# A nanobody against the Pam3 plug gp18 domain

The surface this nanobody covers is a patch of strands and loops where tyrosines and aliphatic side chains lie beside acidic residues. It belongs to a cyanophage baseplate Pam3 plug gp18 domain-containing protein from Yersinia. Every structure and binding outcome here comes from computation rather than experiment.

Target sequence: MTQLINLESTPNQSLTIRLENSRYEIVLNTLNDDLLSISIFRNGLSLIKGVRVMPYTLLLPKHLQLNDGNFYFDTPDDEYPHYERFIDNHRFYYIPATEV

Starting nanobody: QVQLQESGGGLVQAGGSLRLSCAASGHGFIALKTGWFRQAPGKEREFVGAISWPSGSTSYADSVKDRFTISRDNAKNTVYLEMNNLKPEDTAVYYCAALDPYSGSGPPEERYGYWGQGTQVTVSS

Co-folded model of the target and the binder:
Amino acid sequence: MTQLINLESTPNQSLTIRLENSRYEIVLNTLNDDLLSISIFRNGLSLIKGVRVMPYTLLLPKHLQLNDGNFYFDTPDDEYPHYERFIDNHRFYYIPATEV
Amino acid sequence: QVQLQESGGGLVQAGGSLRLSCAASGHGFIALKTGWFRQAPGKEREFVGAISWPSGSTSYADSVKDRFTISRDNAKNTVYLEMNNLKPEDTAVYYCAALDPYSGSGPPEERYGYWGQGTQVTVSS
């Protein structure tokens, strides 16, 4: 089932979370002009680094997703994700492998 | 492959109501966001509204705000457009579309990669 990942309302943060059979490290950084970038590691392997985040976009490209799940941000009105809204309605989701 | 199919169009008198359905089918389909668009004869296709998954957050074009409502039935994998207080200027072919979750940047309309065939709505005065 698609799972909401709780984020802090801070401009820079990292978290480690087990999702299905993998341990993920997720690093979020706010760039100049408040754009969000993300890095995602799976079981210690860097999958993406410093990728600018768009709403409603699966963050792992197909060739790095393979048989695993994926991630995306859900925001109202196609707003770019912003840290001040993480406790509100800028939501970060994990989609399990069986749903993606 | 992904398929979207609209239904529920027809002829209705001004002031009336109509509910359109958009059923999605296909393996590997992820409907992170589903939108409704419409195109009147001789005009460009225009955005009507959209709904996101799983939050159900909605947005609407100003011309239909407060008259149209978008909803979703996850069990049926179906999105609805409830149209109330219809006006002759609402006459158009209505399309549902799903956003391509692997598409990059660009205007929101260019990110919709999956489209239905459309259903005609005609509002008589």

Numbering is sequential along each chain and follows no antibody scheme. At the start, the binder's CDR1 loop sets Leu32 against target Tyr56, Leu58 and Tyr72, and pairs Lys33 with target Asp78. CDR2 meets target Tyr72, Asp74 and Tyr93, while CDR3 follows the target loop from Pro55 to Leu58. Each step makes substitutions in the working design, the best so far, and is compared with it.

## CDR3 and its neighbours along the target's Tyr56 loop

Do S59H and Y102T compromise recognition of the target? No, predicted recognition is about the same, and neither is kept. Binder Thr102 only grazes target Leu58, giving up the tyrosine's packing against Leu58 and Lys62 and its hydrogen bond to Gln65. Binder His59 settles against target Asp77, which may offset the loss.

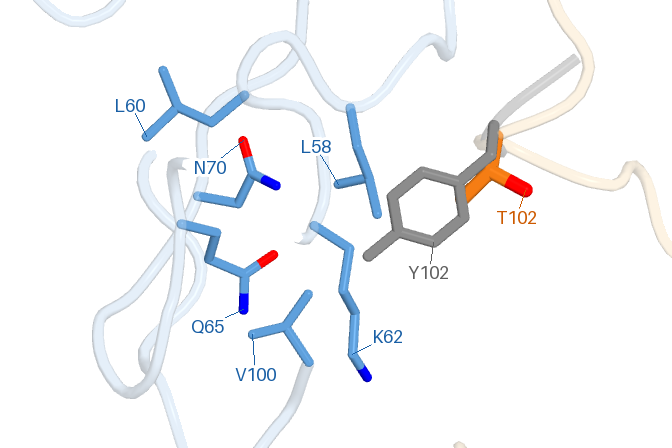
Y102T near target Leu58, Lys62 and Gln65, with the old side chain gray, the new one orange and target residues blue. The close-ups each come from a single predicted structure, whose polar contacts are dashed; the description keeps to bonds found in a majority of the models.

Would S52L and L99N hurt how this binder sticks? Yes, they are predicted to hurt, and both are dropped. Binder Leu52 rests against target Asp74 but cannot hydrogen-bond to it as serine does. Binder Asn99 trades packing on target Tyr56 for a bond to its backbone, while binder Arg111 loses its own bond there. Either change could be responsible.

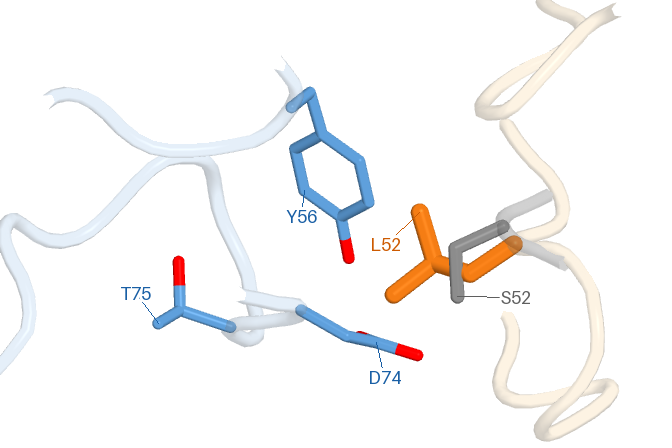
S52L beside target Tyr56 and Asp74.

What's the verdict on P101T with S105F? Unfavourable, with weaker predicted binding, so the working design stands. Binder Thr101 keeps proline's packing and backbone hydrogen bond with target Leu58. Binder Ser105 only brushes target Met54, and phenylalanine there finds no lasting partner. The contacts do not explain the decline.

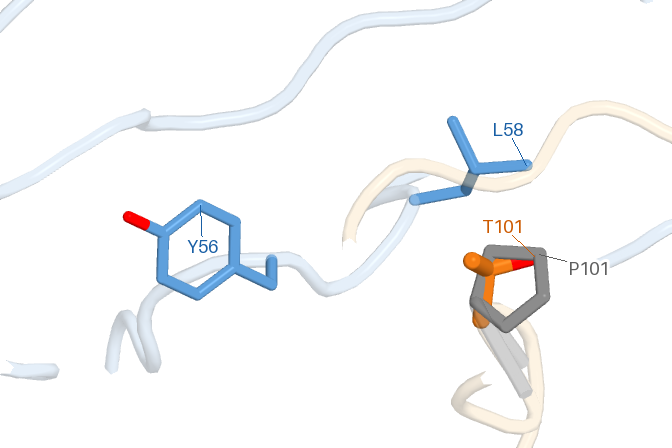
P101T beside target Tyr56 and Leu58.

In which direction do L99V and G104Y push binding? Upward in the prediction, and both enter the working design. Where glycine makes no lasting contact, binder Tyr104 lies against target Thr57 and hydrogen-bonds to the Leu58 backbone. Binder Val99 eases away from target Tyr56, while binder Pro108 gains packing on target Pro55 and Asp78. The tyrosine is a plausible source of the gain, though it is not tested alone.

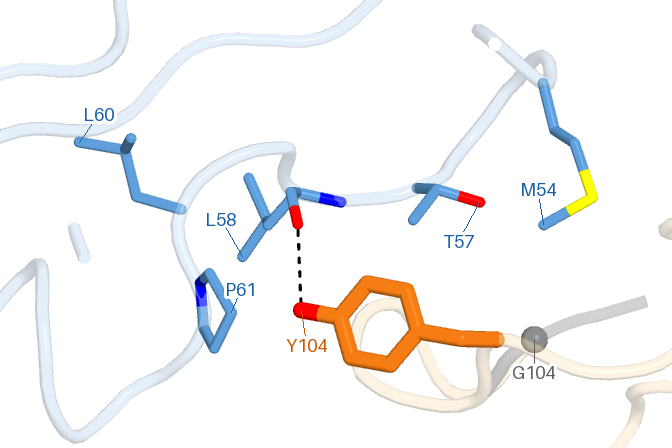
G104Y beside target Thr57, Leu58 and Pro61.

Should the variant with S52D, Y102R and P107L count as a downgrade? Yes, a large predicted downgrade, and it is set aside. Binder Asp52 replaces a hydrogen bond to target Asp74 with a probably repulsive negative charge, and neighbouring Trp53 and Pro54 lose contacts with target Thr2, Tyr72 and Tyr93. Binder Arg102 still reaches target Leu58 and Gln65 but loses Lys62, while binder Leu107 has no steady partner.

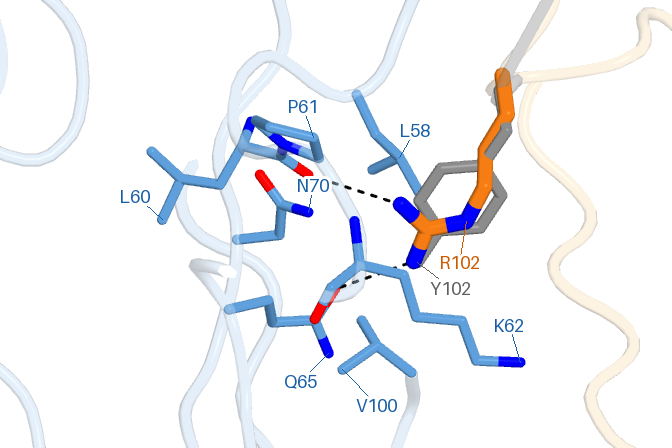
Y102R near target Leu58, Lys62 and Gln65.

Which way does binding move with L32I, Y102Q and G106Y? Downward, as modelled, so none is kept. Binder Ile32 loses target Leu58, and binder Gln102 loses the tyrosine's contacts with target Lys62 and Gln65. Binder Tyr106 gains packing on target Met54, but nearby Pro108 comes away from target Pro55 and Asp78. The new contact apparently cannot repay these losses.

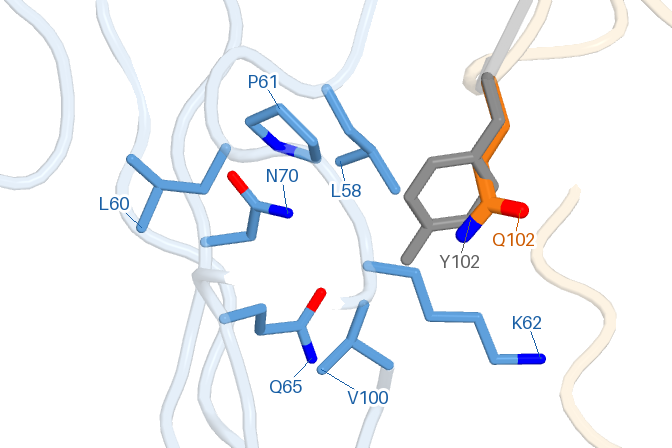
Y102Q near target Leu58, Lys62 and Gln65.

## The target's tyrosines and aspartates

Do I30V, L32F and P54Y compromise recognition? Yes, predicted recognition suffers badly, and they are discarded. Binder Tyr54 adds contacts with target Thr2 and Tyr72, but adjacent Trp53 loses its Thr2 packing and its hydrogen bond to Tyr72. Binder Val30 stays peripheral. Binder Phe32 leaves the hydrophobic patch of target Tyr56, Leu58 and Tyr72, plausibly the costliest change.

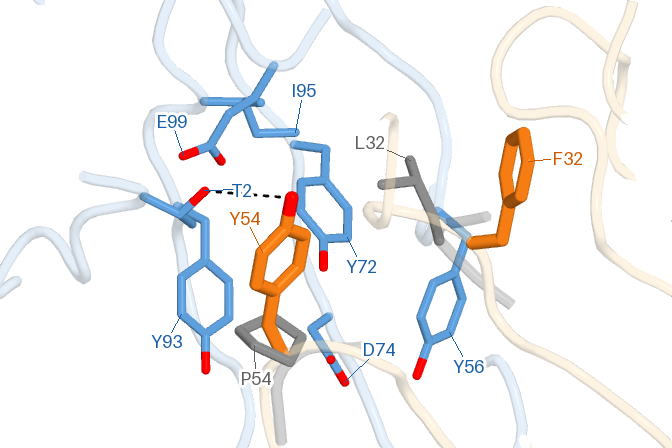
P54Y and L32F with target Thr2, Tyr56, Tyr72 and Tyr93.

Would I30L, S52M and W53L hurt the binder's hold? Yes, they are expected to, and none carries forward. Binder Leu30 gains packing on target Leu58 and Ile95. However, binder Met52 lacks serine's bond to target Asp74, and binder Leu53 keeps the backbone hydrogen bond to target Tyr72 without tryptophan's broad packing on Thr2 and Tyr72. The CDR2 losses seem to dominate.

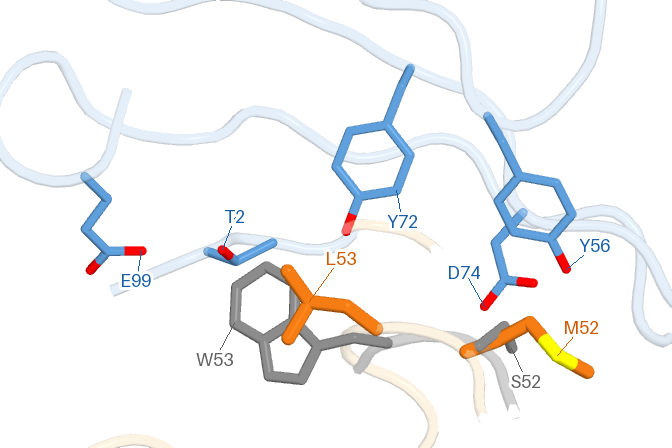
W53L and S52M with target Thr2, Tyr56, Tyr72 and Asp74.

What's the verdict on S52A, W53R and P54R? Strongly unfavourable: predicted binding is much weaker, and the set is dropped. Both arginines form salt bridges with target Asp74, but the binder shifts. Its residue 52 moves from target Tyr56 to Asp77, its Leu32 loses target Leu58 and Tyr72, and its Arg54 nears the like-charged target Arg91. The new charge pairs appear to cost the original fit.

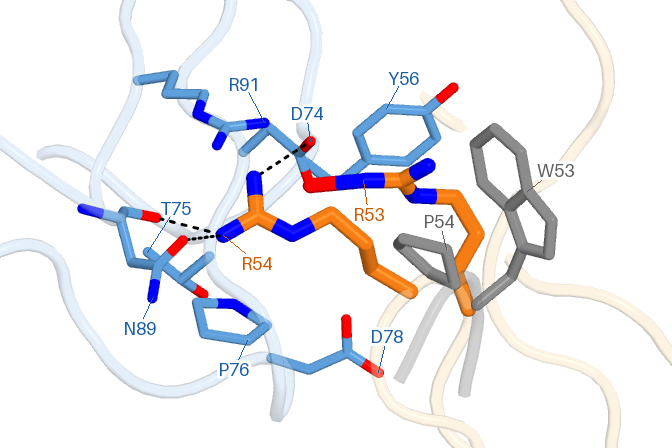
P54R and W53R near target Tyr56, Asp74 and Arg91, with the old binder laid onto the new pose.

In which direction do S57D and R111K push binding? Hardly anywhere; the prediction stays put, as does the working design. Binder Asp57 gains a salt bridge with target Arg91. Binder Lys111 still bonds to target Thr57 but lacks the bonds that arginine's branched tip makes to the backbone of Pro55 and Tyr56. Gain and loss may cancel.

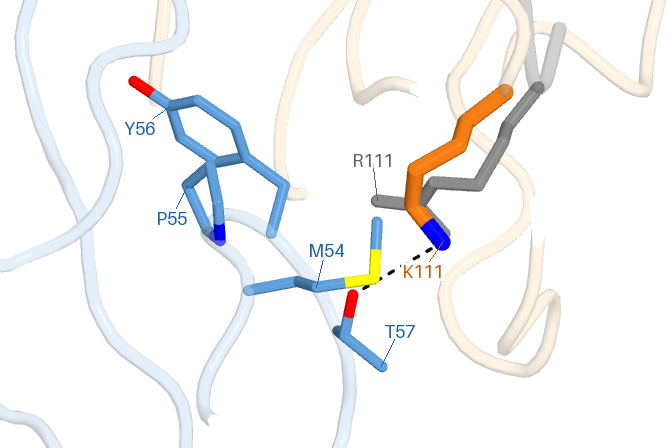
R111K beside target Pro55, Tyr56 and Thr57.

Is the variant with K33N and P54V a downgrade from the working design? Yes, a severe one by prediction, and it is not kept. It removes binder Lys33, which meets target Tyr56 and forms a salt bridge with Asp78, and binder Pro54, which rests on target Tyr93. The variant cannot be placed reliably on the target, so blaming the salt bridge remains a guess.

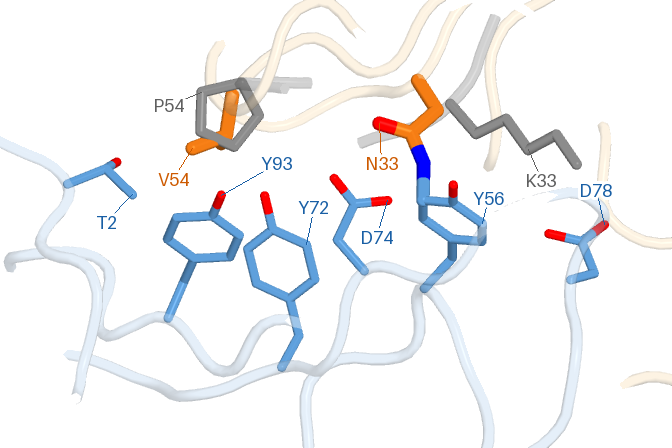
P54V and K33N with target Tyr56, Asp78 and Tyr93.

Where does binding go with I30Y and Y102A? Sharply downward in the model, and both are dropped. Binder Tyr30 finds no stable contact, and Ala102 is too short to replace tyrosine against target Leu58, Lys62 and Gln65. Binder Leu32 also loses its entire hydrophobic patch, which may matter more than the new contacts that binder Lys33 and Val99 make with target Tyr56.

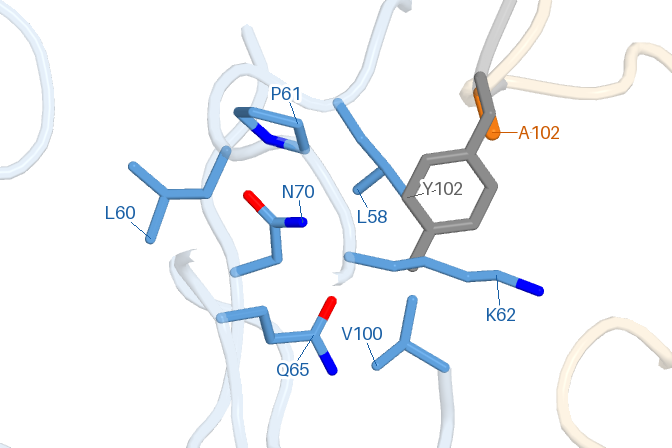
Y102A near target Leu58, Lys62 and Gln65.

Do L32F and S52V compromise recognition? Yes, computed recognition is far poorer, and neither is retained. This time binder Phe32 keeps leucine's partners and adds target Ile95, while binder Val52 touches target Asp74 without hydrogen-bonding to it. Binder Trp53 and Pro108 lose target Thr2 and Pro55, respectively. Extra bulk may disturb the fit, though the contacts hardly explain so large a drop.

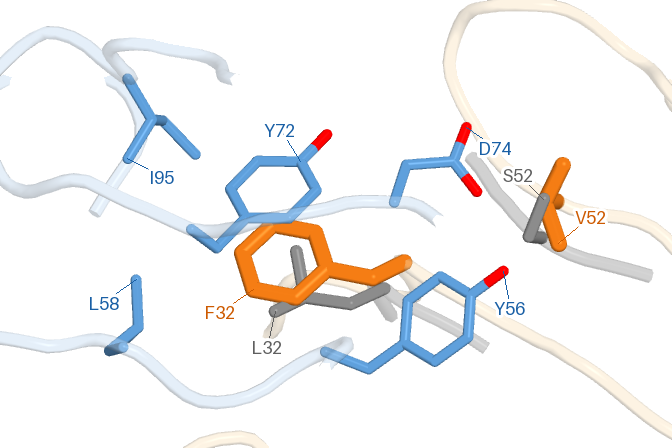
L32F and S52V with target Tyr56, Leu58, Tyr72 and Asp74.

## CDR2 at the target's strands

Would A31V and P54E hurt how the binder sticks? No, they are predicted to help, and both join the working design. Binder Glu54 keeps proline's packing on target Tyr93 and extends to Thr2, while binder Ser55 gains target Arg91. Binder Trp53 gives up its contact with target Thr2 and its bond to Tyr72. Binder Val31, like alanine, makes no steady contact, so glutamate's reach is the more visible explanation, though valine could act indirectly.

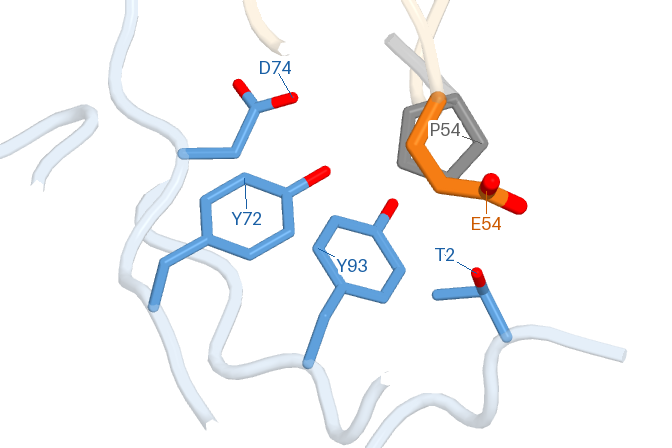
P54E beside target Thr2, Tyr72 and Tyr93.

What's the verdict on E54D with G106D? Neutral: predicted binding is essentially unchanged, and neither is adopted. Binder Asp54 adds hydrogen bonds to target Thr2 and Tyr72, while binder Asp106 finds no partner. Elsewhere, the bonds from binder Ser52, Tyr102 and Tyr104 to target Asp74, Gln65 and Leu58 disappear, perhaps balancing the gains.

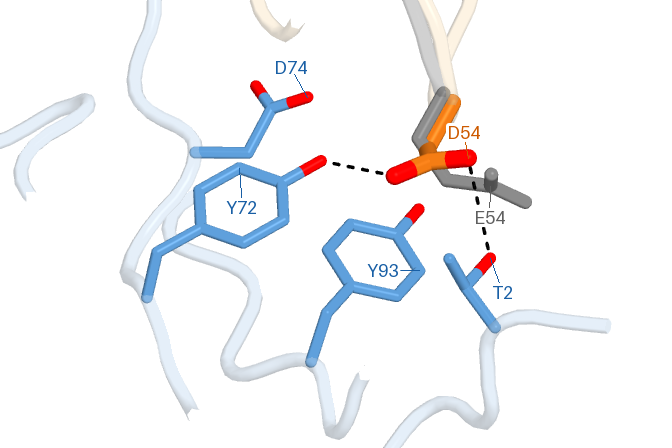
E54D beside target Thr2, Tyr72 and Tyr93.

In which direction do F29G, S52A and S103D push binding? Upward, as computed, and all are carried forward. Binder Ala52 stays against target Tyr56 without serine's bond to Asp74, suggesting that small size matters more here than the hydroxyl. Binder residue 29 still has no steady contact, residue 103 still skims target Thr57, and binder Tyr104 gains target Pro61. These modest changes do not identify which substitution helps.

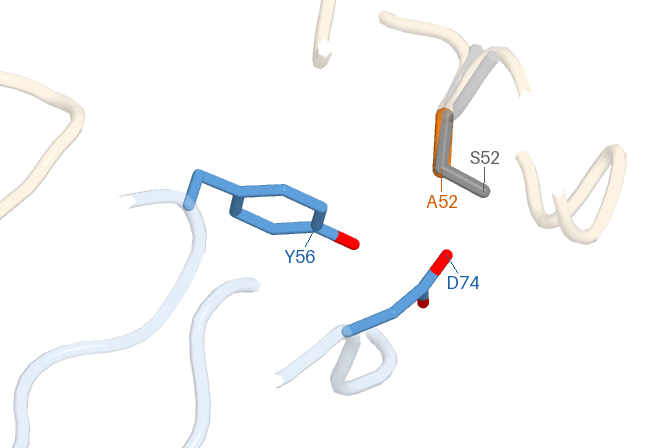
S52A beside target Tyr56 and Asp74.

## The backbone of the target's Tyr56 loop

Should E54P with Y104F be considered a downgrade? Yes, a large predicted one, so the working design stands. Lacking a hydroxyl, binder Phe104 stays on target Thr57 but loses the Leu58 backbone bond and the Pro61 contact. Binder Pro54 loses target Thr2, although neighbouring Trp53 recovers its earlier contacts. Both replaced side chains may contribute, but their effects cannot be separated.

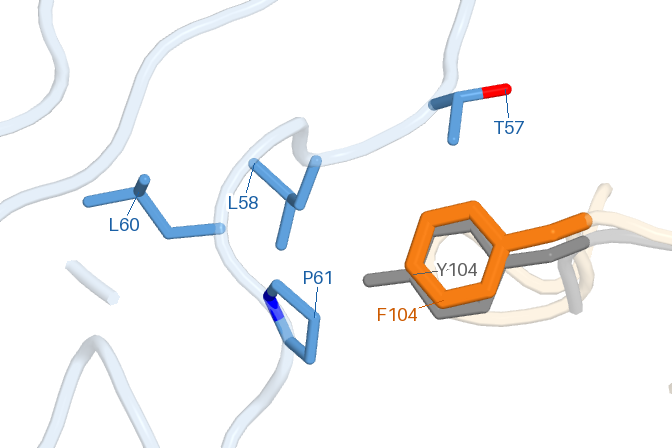
Y104F beside target Thr57, Leu58 and Pro61.

Which way does binding move with K33L, V99N and R111Y? Steeply downward in the prediction, and none is kept. Binder Leu33 still meets target Tyr56 but cannot form a salt bridge with Asp78. Binder Tyr111 loses arginine's hydrogen bonds to target Tyr56 and Thr57, and binder Tyr104 and Pro108 shed packing. A new bond from binder Asn99 to the target's Tyr56 backbone seems too little compensation.

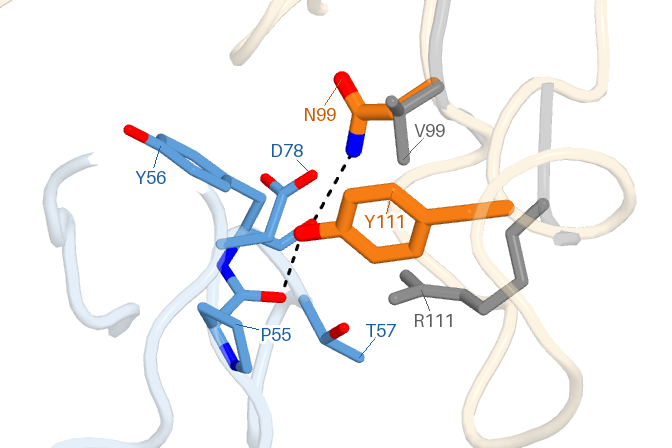
R111Y and V99N with target Tyr56, Thr57 and Asp78.

## The whole interface

The best design carries F29G, A31V, S52A, P54E, L99V, S103D and G104Y. It is predicted to bind far better than the starting nanobody, with a confidently modelled interface.

Final sequence: QVQLQESGGGLVQAGGSLRLSCAASGHGGIVLKTGWFRQAPGKEREFVGAIAWESGSTSYADSVKDRFTISRDNAKNTVYLEMNNLKPEDTAVYYCAAVDPYDYSGPPEERYGYWGQGTQVTVSS

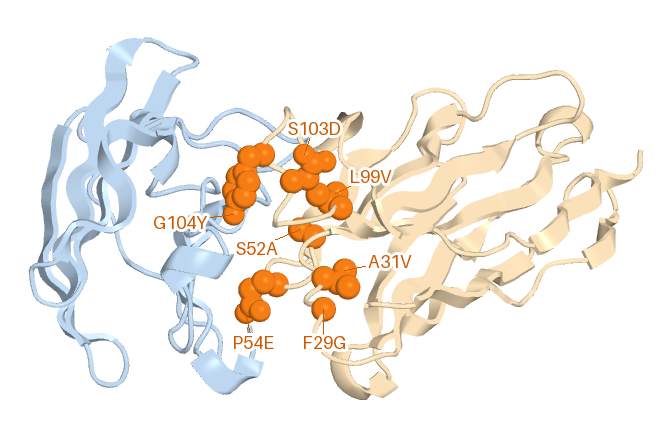
The final complex, with the target pale blue, the binder pale orange and side chains that differ from the start as orange spheres.

Because every step combines substitutions, the preferences at single positions are inferences. The predictions favor packing around target Tyr56, Leu58 and Tyr72, secured by polar contacts. In the binder's CDR1, that means leucine at 32 and lysine at 33 to pair with target Asp78. In CDR3, it means Pro101, Tyr104 and Arg111 bonding to the target loop's backbone, with Pro108 packing alongside. Binder Tyr102 extends the interface to target Lys62 and Gln65, although threonine is tolerated there together with S59H. In CDR2, the predictions favor a small alanine or serine at 52 and an acidic residue at 54 that reaches target Thr2 and Tyr93.

They disfavor designs with a larger or negatively charged residue at binder position 52, phenylalanine or isoleucine at 32, no positive charge at 33, or arginines at both 53 and 54. An added contact is seldom predicted to help when the binder loses its seat on the target's hydrophobic patch.